# Nanobody mutations against the oxaloacetate decarboxylase alpha chain

The target is the oxaloacetate decarboxylase alpha chain from Bacteroidia.

Target sequence: MEGKFFLVKGAQETPLQVGDTVKEGDVICYVEAMKTYNAIRAEFGGTVTAICVNPGDAVSEDDVLMKIG

Starting nanobody, numbered sequentially along the chain: QVQLVESGGGLVQPGGSLRLSCAASGFTSSILIMAWFRQAPGKEREGVSWLAIQSGLTTYVDSVKDRFTISRHNANNTVYLQMNMLKPEDTAIYYCAAEAVRTRDGILRRRKYWGQGTQVTVSS

Predicted complex (target, then binder):
């Protein structure tokens, strides 16, 4: 199923930016599918090196969302 | 590693019922959707049912609505497909699928995973 990419769930969250450091388990973005905002968590710590899609963009199987180094 | 393991397929008479199970393991990040697909002889694989894991919302293809129910175990990523009022046209290989977001080599990507399939045969 197609979904939509977001950096935040609501107005009280600060969006992640290129250059930010994340830790394992941190929420790093959201994918909205079937009217459900799915929190996506970092699988390991690192630095965000790219955000490859814009908030509200449709994302499908095999689309790259983000790079973390 | 990521695994989807189906079970519960078999031979059943028209009007009968069958329950399929799909156990998902090896996912270290969010699963978005668990789904059932099927492929009948000579046909393309088609979606049957979808479950949004974090909200519990479900949807179905029209041909199985009110006969099939997708659900999940409370404590894990095991999903079920309860199939009632089975018809010969439901005969197919049923596949479990999972849509997730995973990181590999520093690349966060949306991925789709498939089980091996389980045969359901509805015949007199």

All structures and binding effects described here are computed predictions, not measurements.

## S30->I and L108->M

Does the S30->I, L108->M variant show enhanced predicted affinity over the starting nanobody? No, it is comparable, and the start remains the current lead. Isoleucine has no hydroxyl, so binder position 30 loses its hydrogen bond to the backbone of target A39. Binder M108 gives up leucine's contact with target I40 but keeps the backbone hydrogen bonds to L65 and M66.

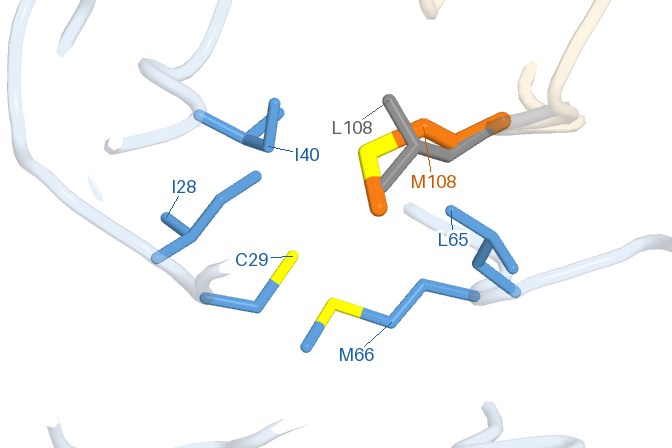
L108->M, with the old side chain gray, the new one orange, and target I28, I40, L65 and M66 blue. Throughout, dashed lines are the polar contacts of just the one model drawn; the text counts only contacts that most of the models share.

## T28->G and L108->N

Does the T28->G, L108->N variant retain less predicted affinity than the current lead? No, it retains about the same, and neither mutation is kept. Glycine removes a hydrogen bond to target E43, while the polar N108 stops packing against target I28, I40 and L65. Its backbone bonds survive and may matter more than the side-chain packing.

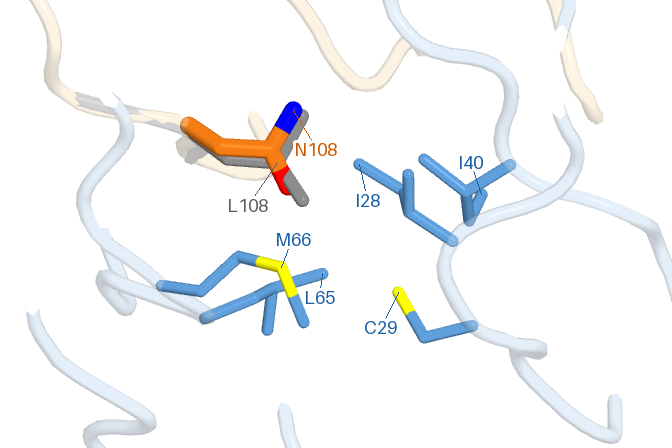
L108->N beside target I28, I40, L65 and M66.

## S55->T

Would the S55->T variant be expected to bind less well than the current lead? No, comparable binding is predicted, so S55 stays. Both side chains carry a hydroxyl, and both touch and hydrogen-bond to target T36. The added methyl group finds no new partner.

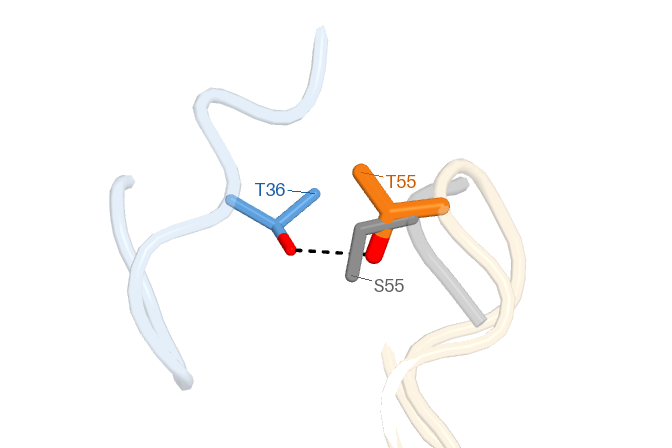
S55->T beside target T36.

## I33->M

Does the I33->M variant show enhanced predicted affinity over the current lead? No, it is comparable, and I33 stays. Flexible methionine rests against target M1 and M34 just as branched isoleucine does, suggesting that either hydrophobic shape serves.

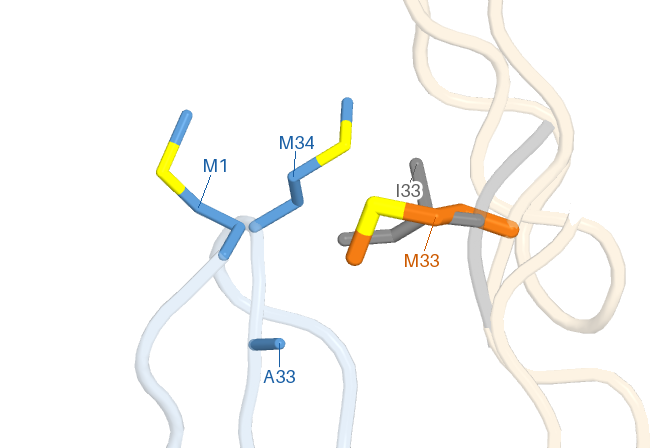
I33->M near target M1, A33 and M34.

## L57->A

Does the L57->A variant retain less computed affinity than the current lead? No, it retains about the same, and the lead stands. Leucine only grazes target M34, K35 and T36, and alanine still brushes M34, so there is probably little to lose.

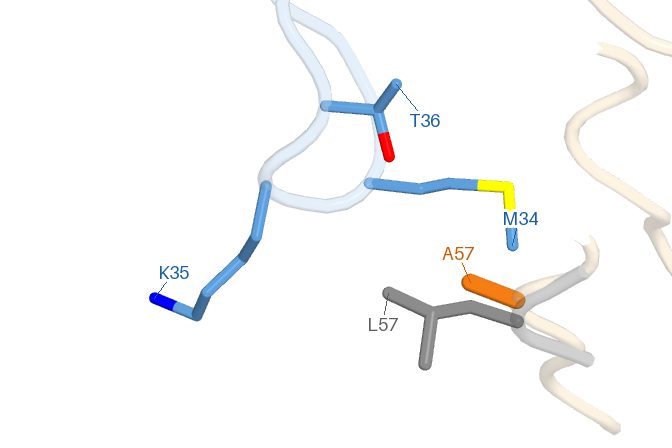
L57->A near target M34, K35 and T36.

## V101->G and G106->D

Would the V101->G, G106->D variant be expected to bind less well than the current lead? No, similar binding is expected, and neither mutation is adopted. Glycine forfeits valine's hydrophobic contact with target I40 and L65. Binder D106 keeps its backbone bond to target I68 and adds packing against I68 and G69. The effects could cancel, or both could be small.

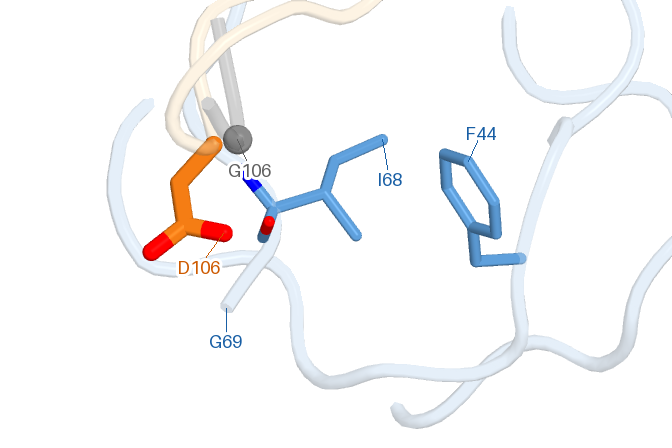
G106->D near target F44, I68 and G69.

## R110->S

Does the R110->S variant show enhanced predicted affinity over the current lead? Yes, and it becomes the new lead. Serine preserves the backbone bonds with target D62 and D63 but loses arginine's contact with S60 and its hydrogen bonds to the M1 and V59 backbones. Binder L108 also loses its packing with target I28. These losses do not explain the improvement.

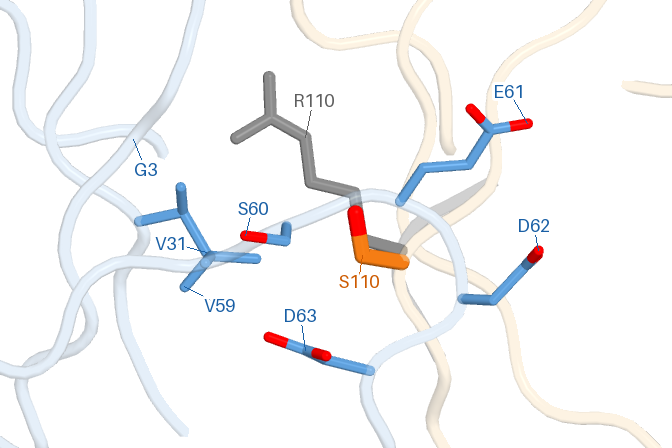
R110->S beside target V59, S60, E61, D62 and D63.

## G106->D

Does the G106->D variant retain less predicted affinity than the current lead, which now carries S110? No, it retains about the same, so G106 stays. Aspartate again keeps the backbone bond and lies against target I68 and G69, and binder R102 gains a salt bridge to target E43. Extra contacts need not improve a design.

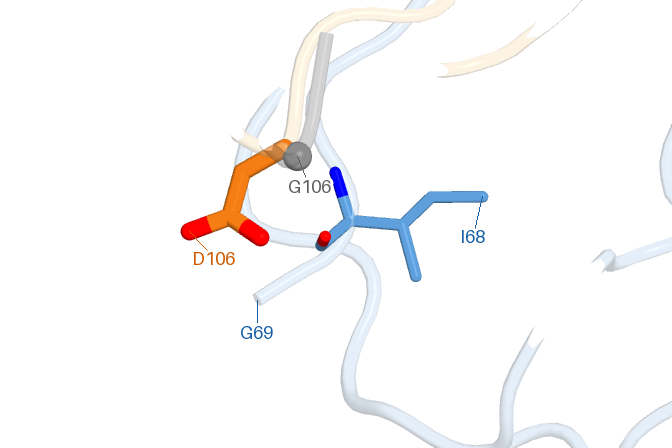
G106->D beside target I68 and G69.

## R109->P

Would the R109->P variant be expected to bind less well than the current lead? Yes, far weaker binding is predicted, and R109 stays. In the lead, R109 touches target D62 and hydrogen-bonds to its backbone, whereas the variant cannot be placed reliably on the target. Proline restricts the backbone and lacks an amide hydrogen, so it may distort the stretch where binder residues 108 and 110 pair with the target's main chain.

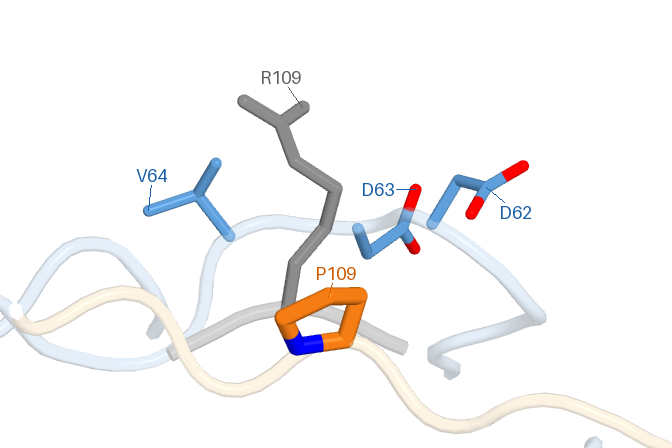
R109->P near target D62, D63 and V64.

## L57->R and L108->R

Does the L57->R, L108->R variant show enhanced predicted affinity over the current lead? No, it is greatly diminished, and both mutations are dropped. No dependable binding arrangement emerges. Binder L57 only skims the target in the lead, while L108 sits against hydrophobic target I40, L65 and M66. A long, charged side chain on that patch is a plausible cause, although neither mutation is tested alone.

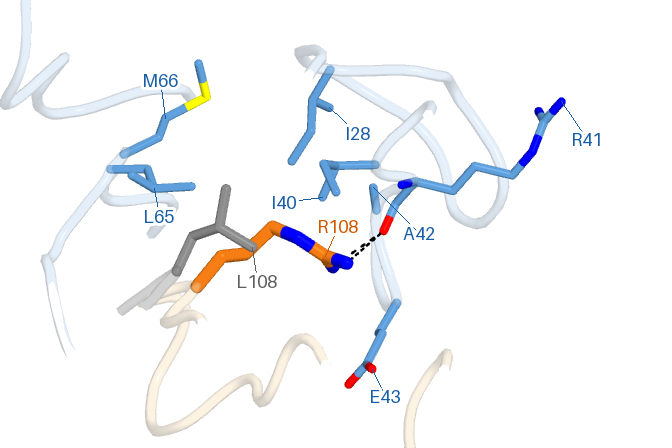
L108->R near target I28, I40, L65 and M66.

## G106->V and R111->K

Does the G106->V, R111->K variant retain less computed affinity than the current lead? Yes, far less, so the lead stands. The lead's G106 bonds to the backbone of target I68 and its R111 forms a salt bridge with target D62, but the variant's placement is too uncertain to assign contacts. Branched valine may strain a loop that accepts glycine or aspartate, or lysine may miss arginine's bonding geometry despite sharing its charge.

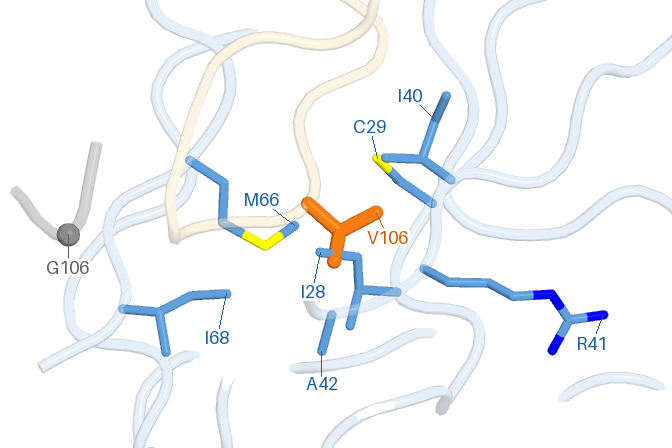
G106->V, with the variant laid onto the earlier design's pose, near target I28, I40, M66 and I68.

## A35->N and S110->R

Would the A35->N, S110->R variant be expected to bind less well than the current lead? No, comparable binding is expected, and neither mutation is kept. Binder position 35 has no lasting target contact before or after. Arginine recovers its bonds to the target M1 and V59 backbones and lies against V59, S60, E61 and L65. Serine's earlier advantage does not show here, though the accompanying N35 clouds the comparison.

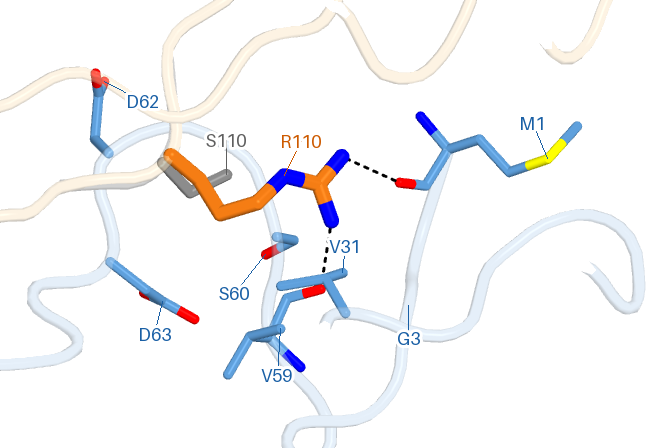
S110->R near target M1, V59, S60, D62 and D63.

## L57->I and S110->L

Does the L57->I, S110->L variant show enhanced predicted affinity over the current lead? Yes, and both mutations are carried forward. Binder I57 settles against target T36, which leucine only grazes. Binder L110 adds packing with target V59 and S60 while preserving the backbone bonds to D62 and D63. This nonpolar bulk may outweigh losses elsewhere, including binder L108's contact with target I40 and L65, but the credit belongs to the pair.

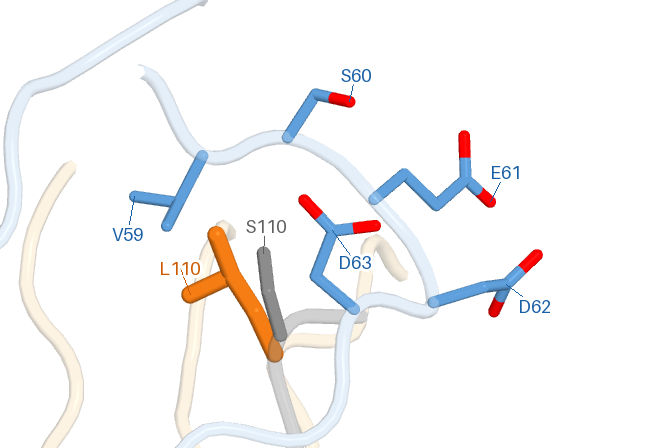
S110->L beside target V59, S60, E61, D62 and D63.

## L32->F and E99->S

Does the L32->F, E99->S variant retain less predicted affinity than the current lead? No, it holds more and becomes the lead. Phenylalanine meets the same target residues as leucine, V31, N38 and I40, with a broader surface. Binder S99 trades glutamate's contacts with target M1 for a hydrogen bond to target E2. The ring may fit more snugly, and removing a negative charge near E2 may ease repulsion, but the contributions cannot be separated.

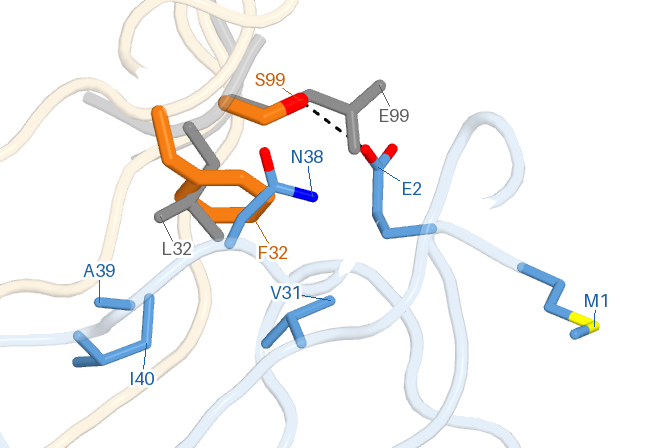
L32->F and E99->S with target M1, E2, V31, N38 and I40.

## S99->P and L110->N

Would the S99->P, L110->N variant be expected to bind less well than the current lead? Yes, much weaker binding is predicted, and both mutations are dropped. Proline loses the hydrogen bond to target E2. Binder N110 keeps its backbone pairing and bonds to the target S60 backbone, but no longer packs against E2, S60 or E61. Binder F32, I57 and T59 also lose contacts, suggesting a wider shift that either mutation could cause.

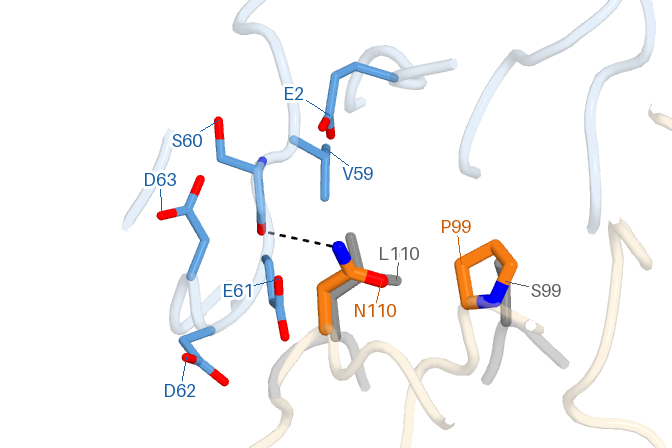
S99->P and L110->N with target E2 and V59 through D63.

## L51->G and T58->I

Does the L51->G, T58->I variant show enhanced predicted affinity over the current lead? No, it is comparable, and the lead stands. Both positions merely brush target M34 before and after, which may explain their tolerance. Nearby, binder S55 replaces I57 against target T36.

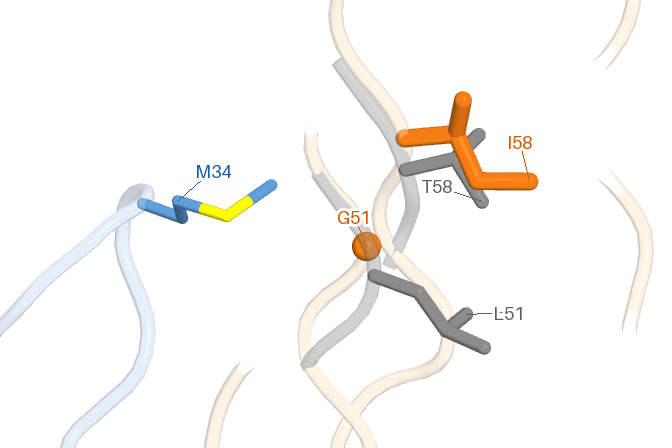
L51->G and T58->I near target M34.

## V101->Y and R102->D

Does the V101->Y, R102->D variant retain less computed affinity than the current lead? No, it retains about the same and is not adopted. Reversing the charge at binder position 102 removes the salt bridge to target E43. Tyrosine leaves target L65, keeps I40, reaches E43 and hydrogen-bonds to the R41 backbone, perhaps making up the difference.

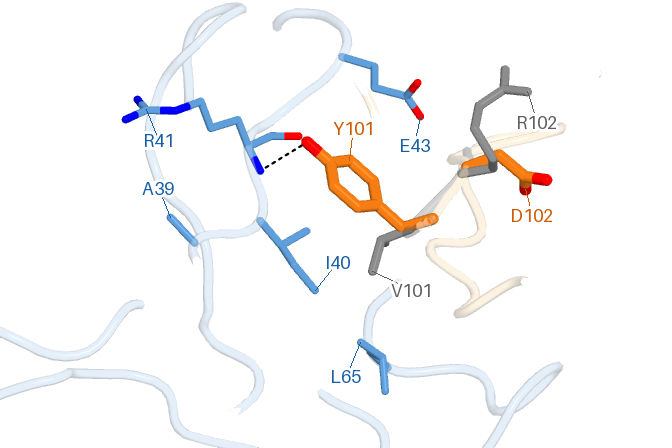
V101->Y and R102->D with target I40, R41, E43 and L65.

## A52->Y

Would the A52->Y variant be expected to bind less well than the current lead? Yes, weaker binding is predicted, so A52 stays. Tyrosine keeps alanine's contact with target M34 and adds target A33, but binder I33 and W50 both lose their hold on M34. The large ring probably crowds out neighbors for which alanine leaves room.

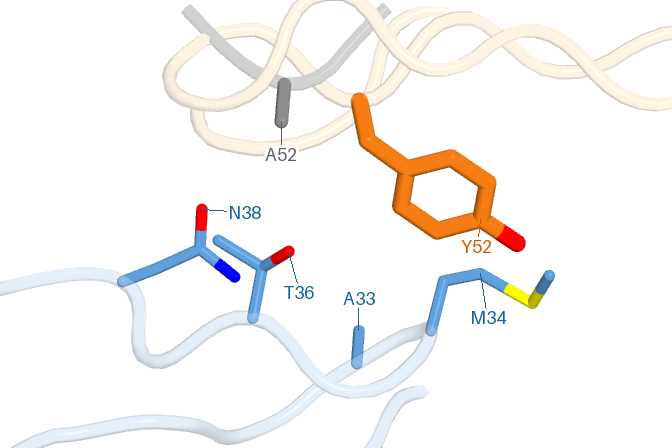
A52->Y near target A33, M34, T36 and N38.

## T58->L and T59->S

Does the T58->L, T59->S variant show enhanced predicted affinity over the current lead? No, it is comparable, and neither mutation is kept. Binder position 58 still only skims target M34. Without threonine's methyl group, position 59 also makes just a glancing contact there, suggesting that its packing contributes little.

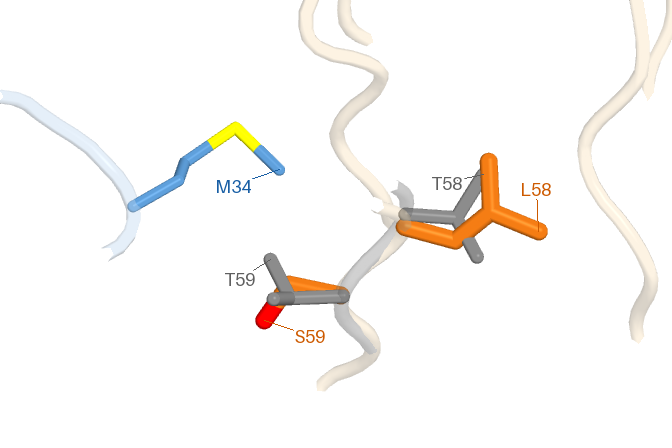
T58->L and T59->S near target M34.

## The resulting design and what the target favors

The best design overall carries L32->F, L57->I, E99->S and R110->L, the last reached through serine. It is predicted to bind far better than the start, with a confidently modelled interface.

Final sequence: QVQLVESGGGLVQPGGSLRLSCAASGFTSSIFIMAWFRQAPGKEREGVSWLAIQSGITTYVDSVKDRFTISRHNANNTVYLQMNMLKPEDTAIYYCAASAVRTRDGILRLRKYWGQGTQVTVSS

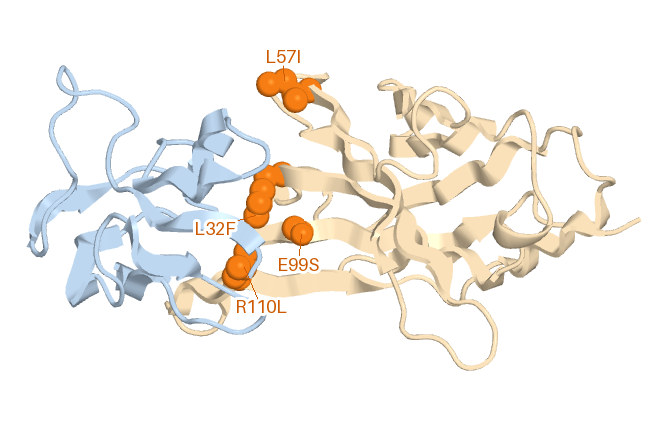
The final complex, with the target pale blue, the binder pale orange and side chains that differ from the start as orange spheres.

The predictions favor a CDR3, the third binding loop, that pairs its backbone with the target's: binder G106 with target I68, L108 with L65 and M66, and L110 with D62 and D63. Within that stretch, the best design uses leucine at 110 to cover target V59 and S60, and arginines at 109 and 111 to meet the acidic D62. Earlier in the loop, the small, polar S99 bonds to target E2, V101 covers I40 and L65, and R102 and T103 engage E43, although the salt bridge appears replaceable.

In the other loops, the predictions favor nonpolar packing: aromatic F32 against target V31, N38 and I40, I57 against target T36, and I33, W50 and a small A52 around target M34. The support for F32 with S99, and for I57 with L110, comes from paired mutations. Binder positions 51, 58 and 59 appear tolerant.

The predictions argue most directly against proline at binder position 109 and a bulky ring at 52. They also disfavor the pairs R57 with R108, V106 with K111, and P99 with N110. Overall, they favor preserving the backbone pairing and the fit around target M34 over simply adding contacts.